The target was the ribosome assembly RNA-binding protein YhbY from Clostridia.

Target sequence: MITSKQRATLRSLANRLDTVMQIGKGGITESVITQAQQAISNKEMIKVRVLESALLTTREACEVLAEAIDAEPVQCIGSRFVLYKKNEKNPVIDLGK

Starting binder sequence: SEEEDAEVDRLVQIIEQIEGKPAARAMLRLFRRKIAKLSKKTLRKLYRELVRAYEKSKKRSEEIKEALEEVAKLLQ

Modelled complex:
Amino acid sequence: MITSKQRATLRSLANRLDTVMQIGKGGITESVITQAQQAISNKEMIKVRVLESALLTTREACEVLAEAIDAEPVQCIGSRFVLYKKNEKNPVIDLGK
Amino acid sequence: SEEEDAEVDRLVQIIEQIEGKPAARAMLRLFRRKIAKLSKKTLRKLYRELVRAYEKSKKRSEEIKEALEEVAKLLQ
Repeated sequence: MITSKQRATLRSLANRLDTVMQIGKGGITESVITQAQQAISNKEMIKVRVLESALLTTREACEVLAEAIDAEPVQCIGSRFVLYKKNEKNPVIDLGK
Repeated sequence: SEEEDAEVDRLVQIIEQIEGKPAARAMLRLFRRKIAKLSKKTLRKLYRELVRAYEKSKKRSEEIKEALEEVAKLLQ
């Protein structure tokens, strides 16, 4: 469970992220889930863009993918969302605990 | 109405896109929330369209079958 201060730190870091992947009209496929799992395990935080052609809204896509990869939603702004998942073995992001 | 027809089409497409067990659980939860707000008239149309999708589906019928069961619960 992350604190309000830690969440604020994550949102600040999220502003500087580049998108690593996109979700289009194909939706959240097995390939999308695998790609997201690999990216988030390496970086702990990923930004995803939801294309206009997608059937899911940005918030819906955020909820579905977060659940599918067991990650926490950090931010959902415009057509992009950010997920966080701590890598317990090799932490990357310093939340100041 | 045209808006209801579009929503039914969208919901069928959402169920048809489910791939893999992690996505199936999340997508069915989303589906349940969306259909809970629909009128019985729209639910009956959705049921018919899901039956047609099930008949076309040769390998993903389990997810469509679960969607049919959820709609049927609301039509009781």

All structures and changes in binding described here were predicted by computer, and none was measured.

## Trial 1

The binder mutation Leu30Phe, in helix 2, was expected to help binding. Leucine had rested against target Glu60 alone, whereas phenylalanine also reached target Leu56 and Val64. The larger ring probably covered this hydrophobic patch more fully. Elsewhere, binder Arg33 gained a salt bridge to target Glu67, while binder Glu19 and Pro22 lost their packing against target Thr29 and Ala68, respectively. This variant became the working design.

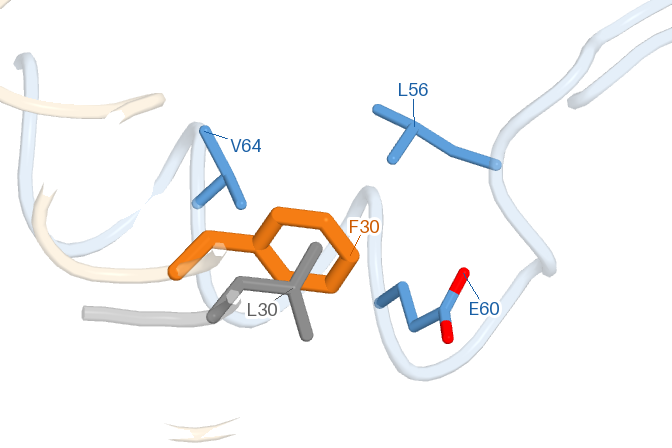
Leu30Phe beside target Leu56, Glu60 and Val64, with the old side chain in gray, the new one in orange and target residues in blue. Each close-up shows one of several predicted models, with close polar atoms joined by dashes; the description keeps to bonds found in a majority of the models.

## Trial 2

Together, Arg10Tyr/Gln17Glu/Arg33Glu were expected to hurt binding badly, and no reliable complex emerged. In helix 1, Arg10 had packed against target Leu55, hydrogen-bonded to its backbone and formed a salt bridge with target Glu60. Gln17 had only grazed the target, while Arg33 in helix 2 had paired with target Glu67. Removing positive charge and adding negative charge plausibly suited this acidic surface poorly, though no single mutation could be blamed.

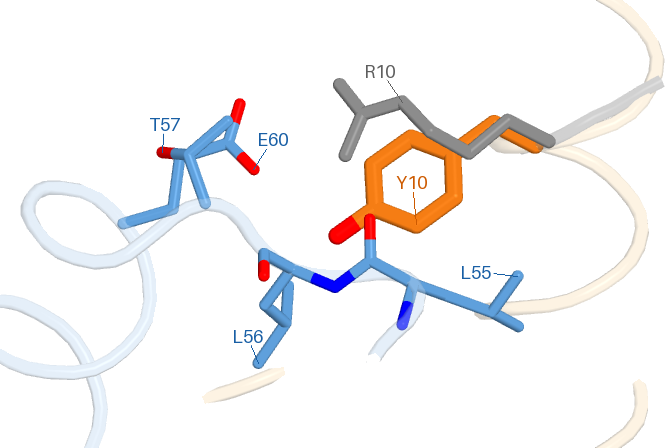
Arg10Tyr, overlaid on the earlier design's pose, near target Leu55, Leu56, Thr57 and Glu60.

## Trial 3

Ile14Val/Lys34Arg was expected to weaken binding severely. Ile14 in helix 1 had leaned on target Leu55, and Lys34 in helix 2 had formed a salt bridge with target Glu60. Valine is shorter than isoleucine, and arginine keeps the charge in a bulkier group. With no dependable pose to inspect, it was unclear which of these conservative changes mattered.

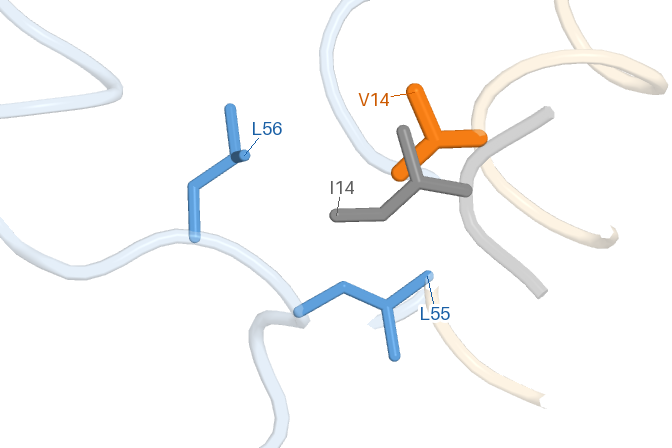
Ile14Val next to target Leu55 and Leu56.

## Trial 4

On its own, Arg10Tyr was expected to hurt greatly, again leaving the binder's placement uncertain. Tyrosine can pack and donate a hydrogen bond, but it cannot replace the salt bridge to target Glu60, and its rigid ring may fit poorly by the backbone of target Leu55. This mutation alone could have accounted for trial 2.

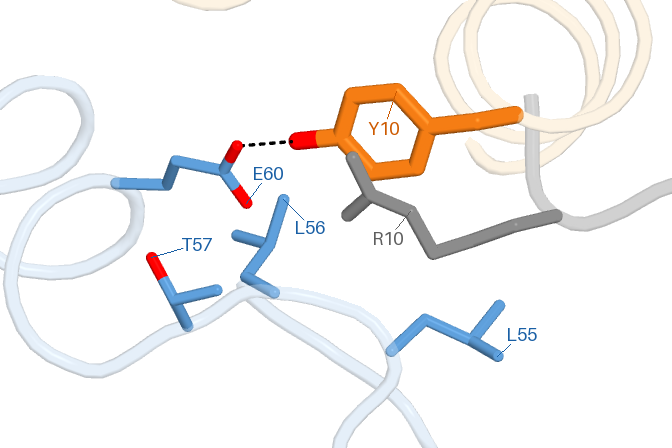
Arg10Tyr with target Leu55, Leu56, Thr57 and Glu60.

## Trial 5

A large loss of binding was expected from Lys34Asp, which gave no trustworthy pose. The mutation replaced a positive partner of target Glu60 with a short, negative side chain, probably turning attraction into repulsion.

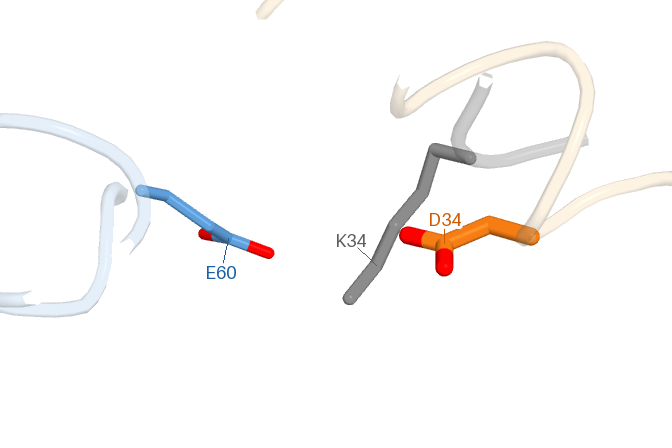
Lys34Asp and target Glu60.

## Trial 6

Gln17Asp/Phe30Met was expected to do substantial harm, and the complex could not be modelled with confidence. Gln17 had lightly brushed target Lys25, Gly26 and Leu55, while Phe30 had covered target Leu56, Glu60 and Val64. Flexible methionine may have filled that patch less well than a ring, but the aspartate could also have contributed.

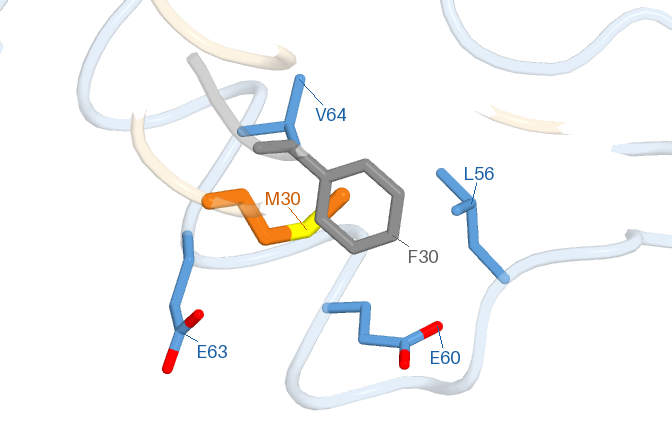
Phe30Met among target Leu56, Glu60, Glu63 and Val64.

## Trial 7

The single mutation Met27Arg, in helix 2, was expected to hurt binding sharply. Methionine had nestled against target Leu56 and Val64, and the arginine variant found no convincing pose. Burying a charge between hydrophobic side chains was the likely cost, even with acidic target residues nearby.

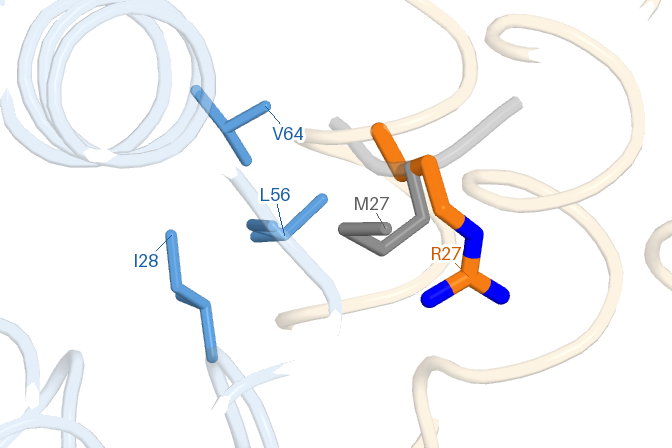
Met27Arg facing target Ile28, Leu56 and Val64.

## Trial 8

For Arg10Met/Gln17Asp/Ala23Val, the expectation was much weaker binding, with no reliable placement. Methionine kept a long side chain at position 10 but could not reproduce arginine's polar bonds to target Leu55 and Glu60. Ala23 in helix 2 had sat against target Thr29, where branched valine might have been crowded. Neither effect could be separated from the change at the lightly engaged Gln17.

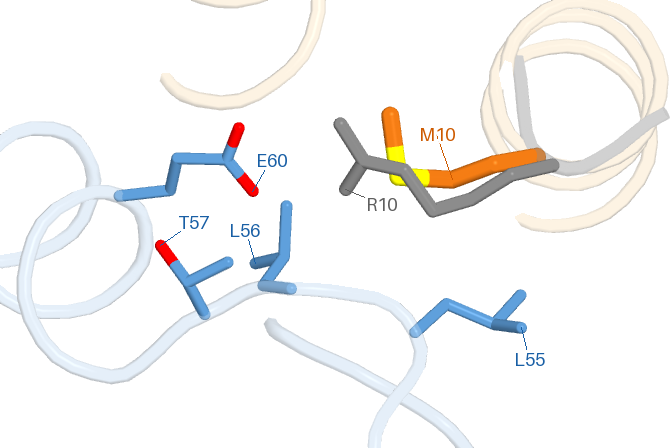
Arg10Met, superimposed on the earlier design's pose, beside target Leu55, Leu56, Thr57 and Glu60.

## Trial 9

Lys34Leu was expected to hurt considerably. The binder still docked, but leucine only skimmed target Glu60, where lysine had made a salt bridge. Since a neutral replacement was also costly, losing the ion pair seemed damaging even without the repulsion proposed for aspartate.

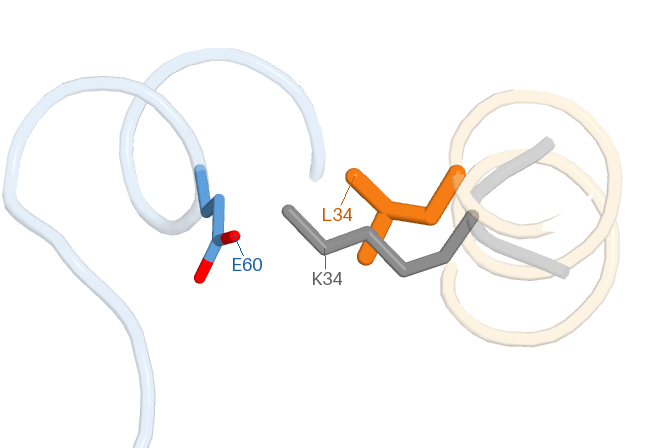
Lys34Leu near target Glu60.

## Trial 10

The pair Gln17Met/Lys34Ile was expected to hurt binding. Methionine packed against target Gly26, Gly27 and Leu55, a fuller contact than glutamine had made, but isoleucine had no lasting contact with the target. Any benefit from the new packing was apparently outweighed by losing the salt bridge to target Glu60.

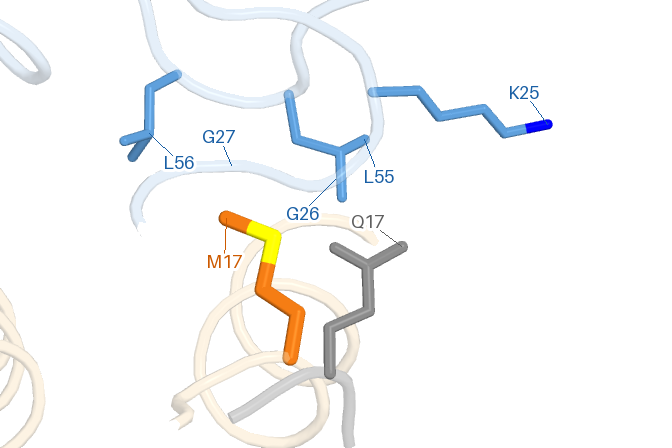
Gln17Met alongside target Lys25, Gly26, Gly27, Leu55 and Leu56.

## Trial 11

Weaker binding was also expected with Ala23Ser/Phe30Leu/Lys34Ile. Ser23 traded alanine's contact with target Thr29 for packing against target Ile28 and a hydrogen bond to its backbone, and binder Lys21 bonded to the backbone of target Gly26. However, Leu30 did not reach target Leu56, Ile34 hardly met target Glu60, and binder Arg33 lost its salt bridge to target Glu67. The added hydrogen bonds seemingly could not repay these losses.

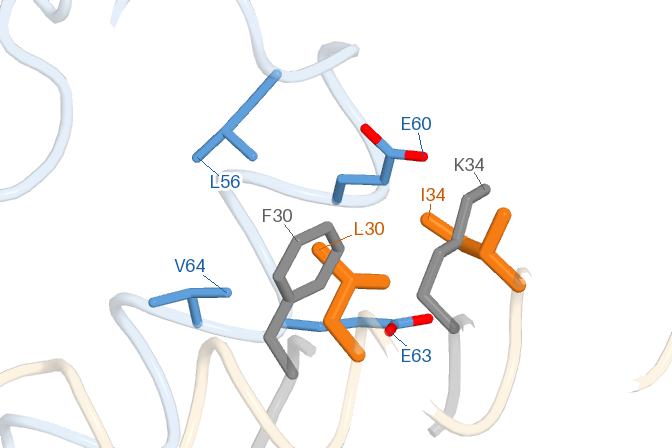
Phe30Leu and Lys34Ile with target Leu56, Glu60, Glu63 and Val64.

## Trial 12

Pro22Asp/Ser39Glu was expected to help binding greatly. Pro22, near the start of helix 2, had only brushed target Glu30 and Ile33. Asp22 packed against target Glu30 and hydrogen-bonded to it through the binder's backbone, despite their like charges. The backbones of binder Lys21 and Ala23 also bonded to that glutamate, and binder Gln17 bonded to the backbone of target Gly26.

Proline lacks an amide hydrogen, so replacing it plausibly let the helix's first turn offer its free NH groups to the target's carboxylate. Loop position 39 made no stable contact before or after, although an indirect contribution was not excluded. Both mutations entered the working design.

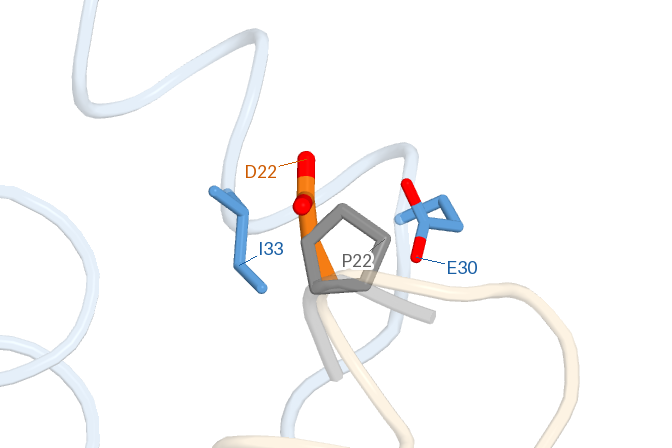
Pro22Asp beside target Glu30 and Ile33.

## Trial 13

Arg32Gly, in helix 2, was expected to hurt markedly. Neither residue held a contact with the target, yet the interface shifted. Binder Ile14, Ala26 and Met27 gained packing against target Leu56, Ala68 and Val64, respectively, while binder Arg10 lost its packing on target Leu55 and binder Gln17 let go of target Gly26. These exchanges did not clearly explain so large a loss, but glycine may have destabilized the helix that carried much of the interface.

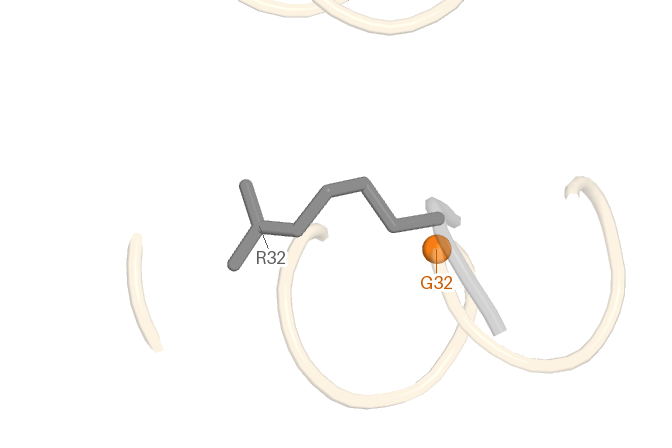
Arg32Gly, with no target residue near enough to be drawn.

## Trial 14

Asp22Ala was expected to leave binding essentially unchanged. Alanine kept the backbone hydrogen bond to target Glu30 while shedding both the packing and the close approach of like charges. This suggested that the backbone mattered more here than the aspartate side chain. The working design retained Asp22.

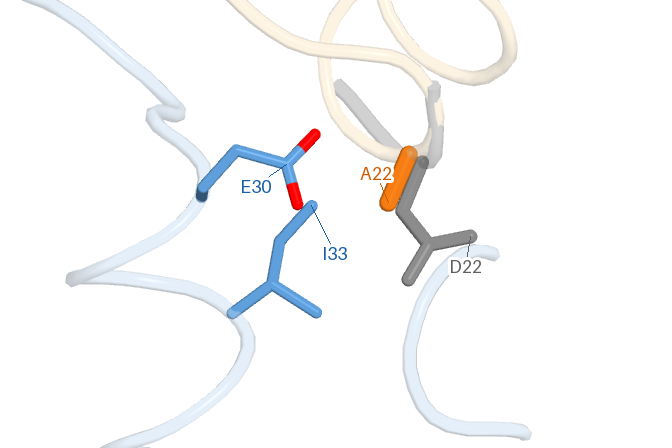
Asp22Ala next to target Glu30 and Ile33.

## Trial 15

The combination Asp22Ile/Ala26Tyr/Lys58Gly was expected to help. Ile22 preserved the backbone bond and packing with target Glu30 without bringing a negative charge. In helix 2, Ala26 had scarcely reached target Val64 and Ala68, whereas tyrosine lay against target Glu67 and Ala68. Loop position 58 had no persistent contact in either form, and binder Gln17 lost its hold on target Lys25 and Gly26. Broader packing and less repulsion were plausible reasons for the gain, though no mutation was tested alone. All three were carried into the working design.

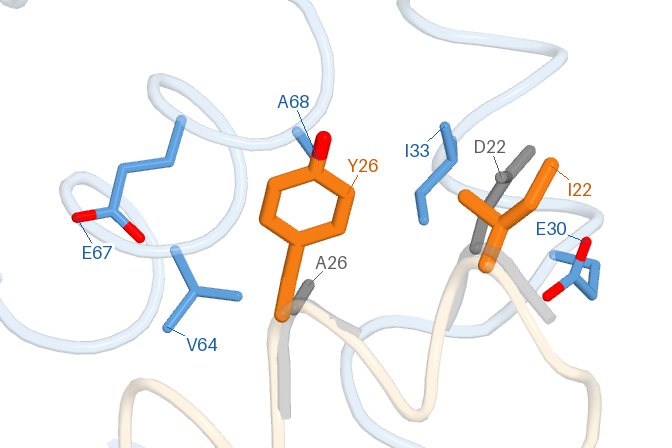
Asp22Ile and Ala26Tyr with target Glu30, Ile33, Val64, Glu67 and Ala68.

## Trial 16

Tyr26Trp was expected to hurt binding. Tryptophan packed against the same target residues, Glu67 and Ala68, but the backbone of binder Ala23 lost its hydrogen bond to target Glu30. The bulkier ring may have nudged the start of helix 2 out of position.

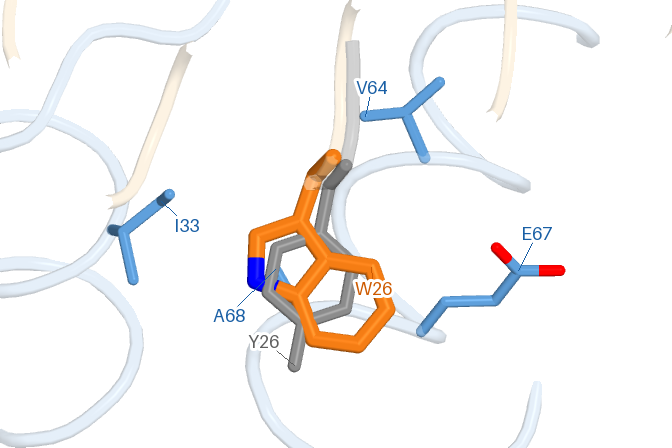
Tyr26Trp near target Ile33, Val64, Glu67 and Ala68.

## Trial 17

Binding was expected to suffer heavily under Arg10Leu/Glu19Asn/Arg33Tyr, which yielded no credible complex. The replacements for Arg10 and Arg33 could not form their salt bridges to target Glu60 and Glu67, while Glu19, in a binder loop, had made only glancing contact with target Glu30. The result fitted the earlier losses on replacing Arg10, without isolating it.

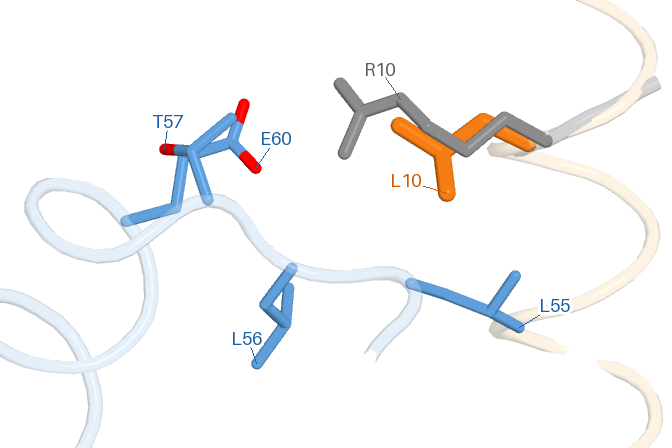
Arg10Leu, placed on the earlier design's pose, with target Leu55, Leu56, Thr57 and Glu60.

## Trial 18

Ala23Arg/Phe30Met was expected to hurt severely, and the pose became uncertain. Ala23 had fitted against target Thr29 with its backbone bonded to target Glu30, probably leaving little room for arginine. Methionine again removed the ring from target Leu56 and Val64, so either mutation could have been responsible.

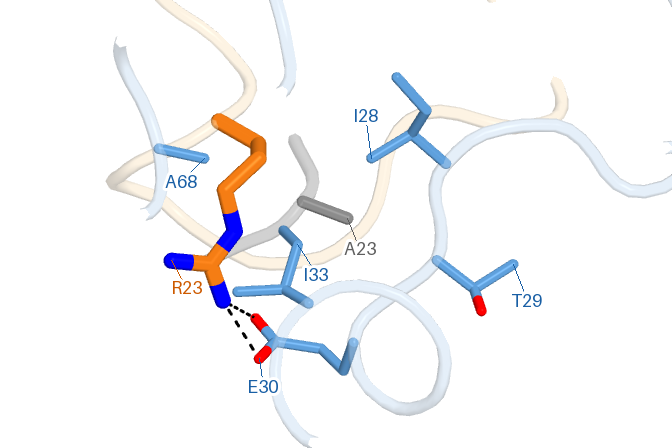
Ala23Arg among target Ile28, Thr29, Glu30, Ile33 and Ala68.

## Trial 19

Ile14Val/Glu19Lys/Met27Ala was expected to be strongly detrimental to binding, with no well-defined complex. Ile14 had touched target Leu55, and Met27 had packed against target Ile28 and Leu56. Shortening both probably left hydrophobic gaps. Lys19 might have attracted target Glu30, which Glu19 had only grazed, but its separate effect was unknown.

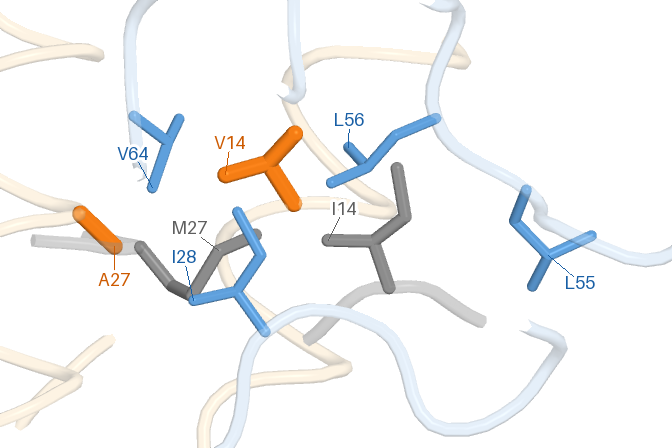
Met27Ala and Ile14Val beside target Ile28, Leu55, Leu56 and Val64.

## The resulting design

The best design came from trial 15 and differed from the start by Pro22Ile/Ala26Tyr/Leu30Phe/Ser39Glu/Lys58Gly. It was expected to bind much better than the starting binder, and its interface was modelled with confidence.

Final binder sequence: SEEEDAEVDRLVQIIEQIEGKIAARYMLRFFRRKIAKLEKKTLRKLYRELVRAYEKSGKRSEEIKEALEEVAKLLQ

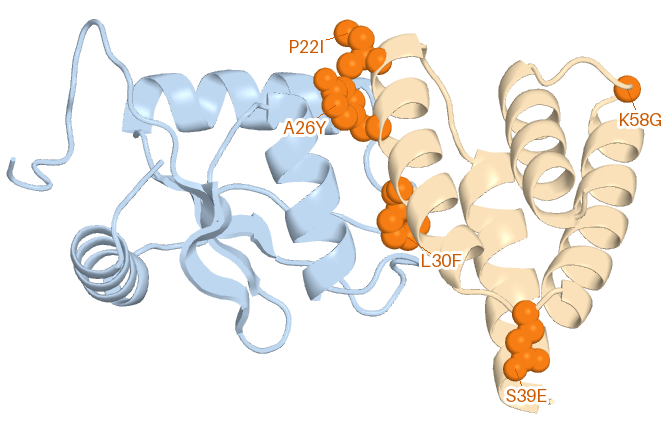
The whole final complex, with the target in pale blue, the binder in pale orange and side chains that differ from the start as orange spheres.

The predictions favored a hydrophobic center flanked by positive charges. Binder Phe30 covered target Leu56, Glu60 and Val64 better than leucine did, Met27 met target Ile28 and Leu56, and Gln13 and Ile14 rested on target Leu55. Around them, binder Arg10 and Lys34 paired with target Glu60, and every variant that replaced either was expected to hurt. Binder Arg33 paired with target Glu67, although its value was never tested alone.

At the start of helix 2, the predictions favored binder backbone at positions 21 to 23 bonding to target Glu30, with a residue other than proline at 22 and probably a small one at 23. Tyrosine at binder position 26 suited target Glu67 and Ala68 better than tryptophan. The changes to avoid were removing or reversing the positive charges facing target Glu60, placing a charge at binder position 27, putting glycine at position 32 within helix 2 and, less certainly, shrinking the central hydrophobic side chains.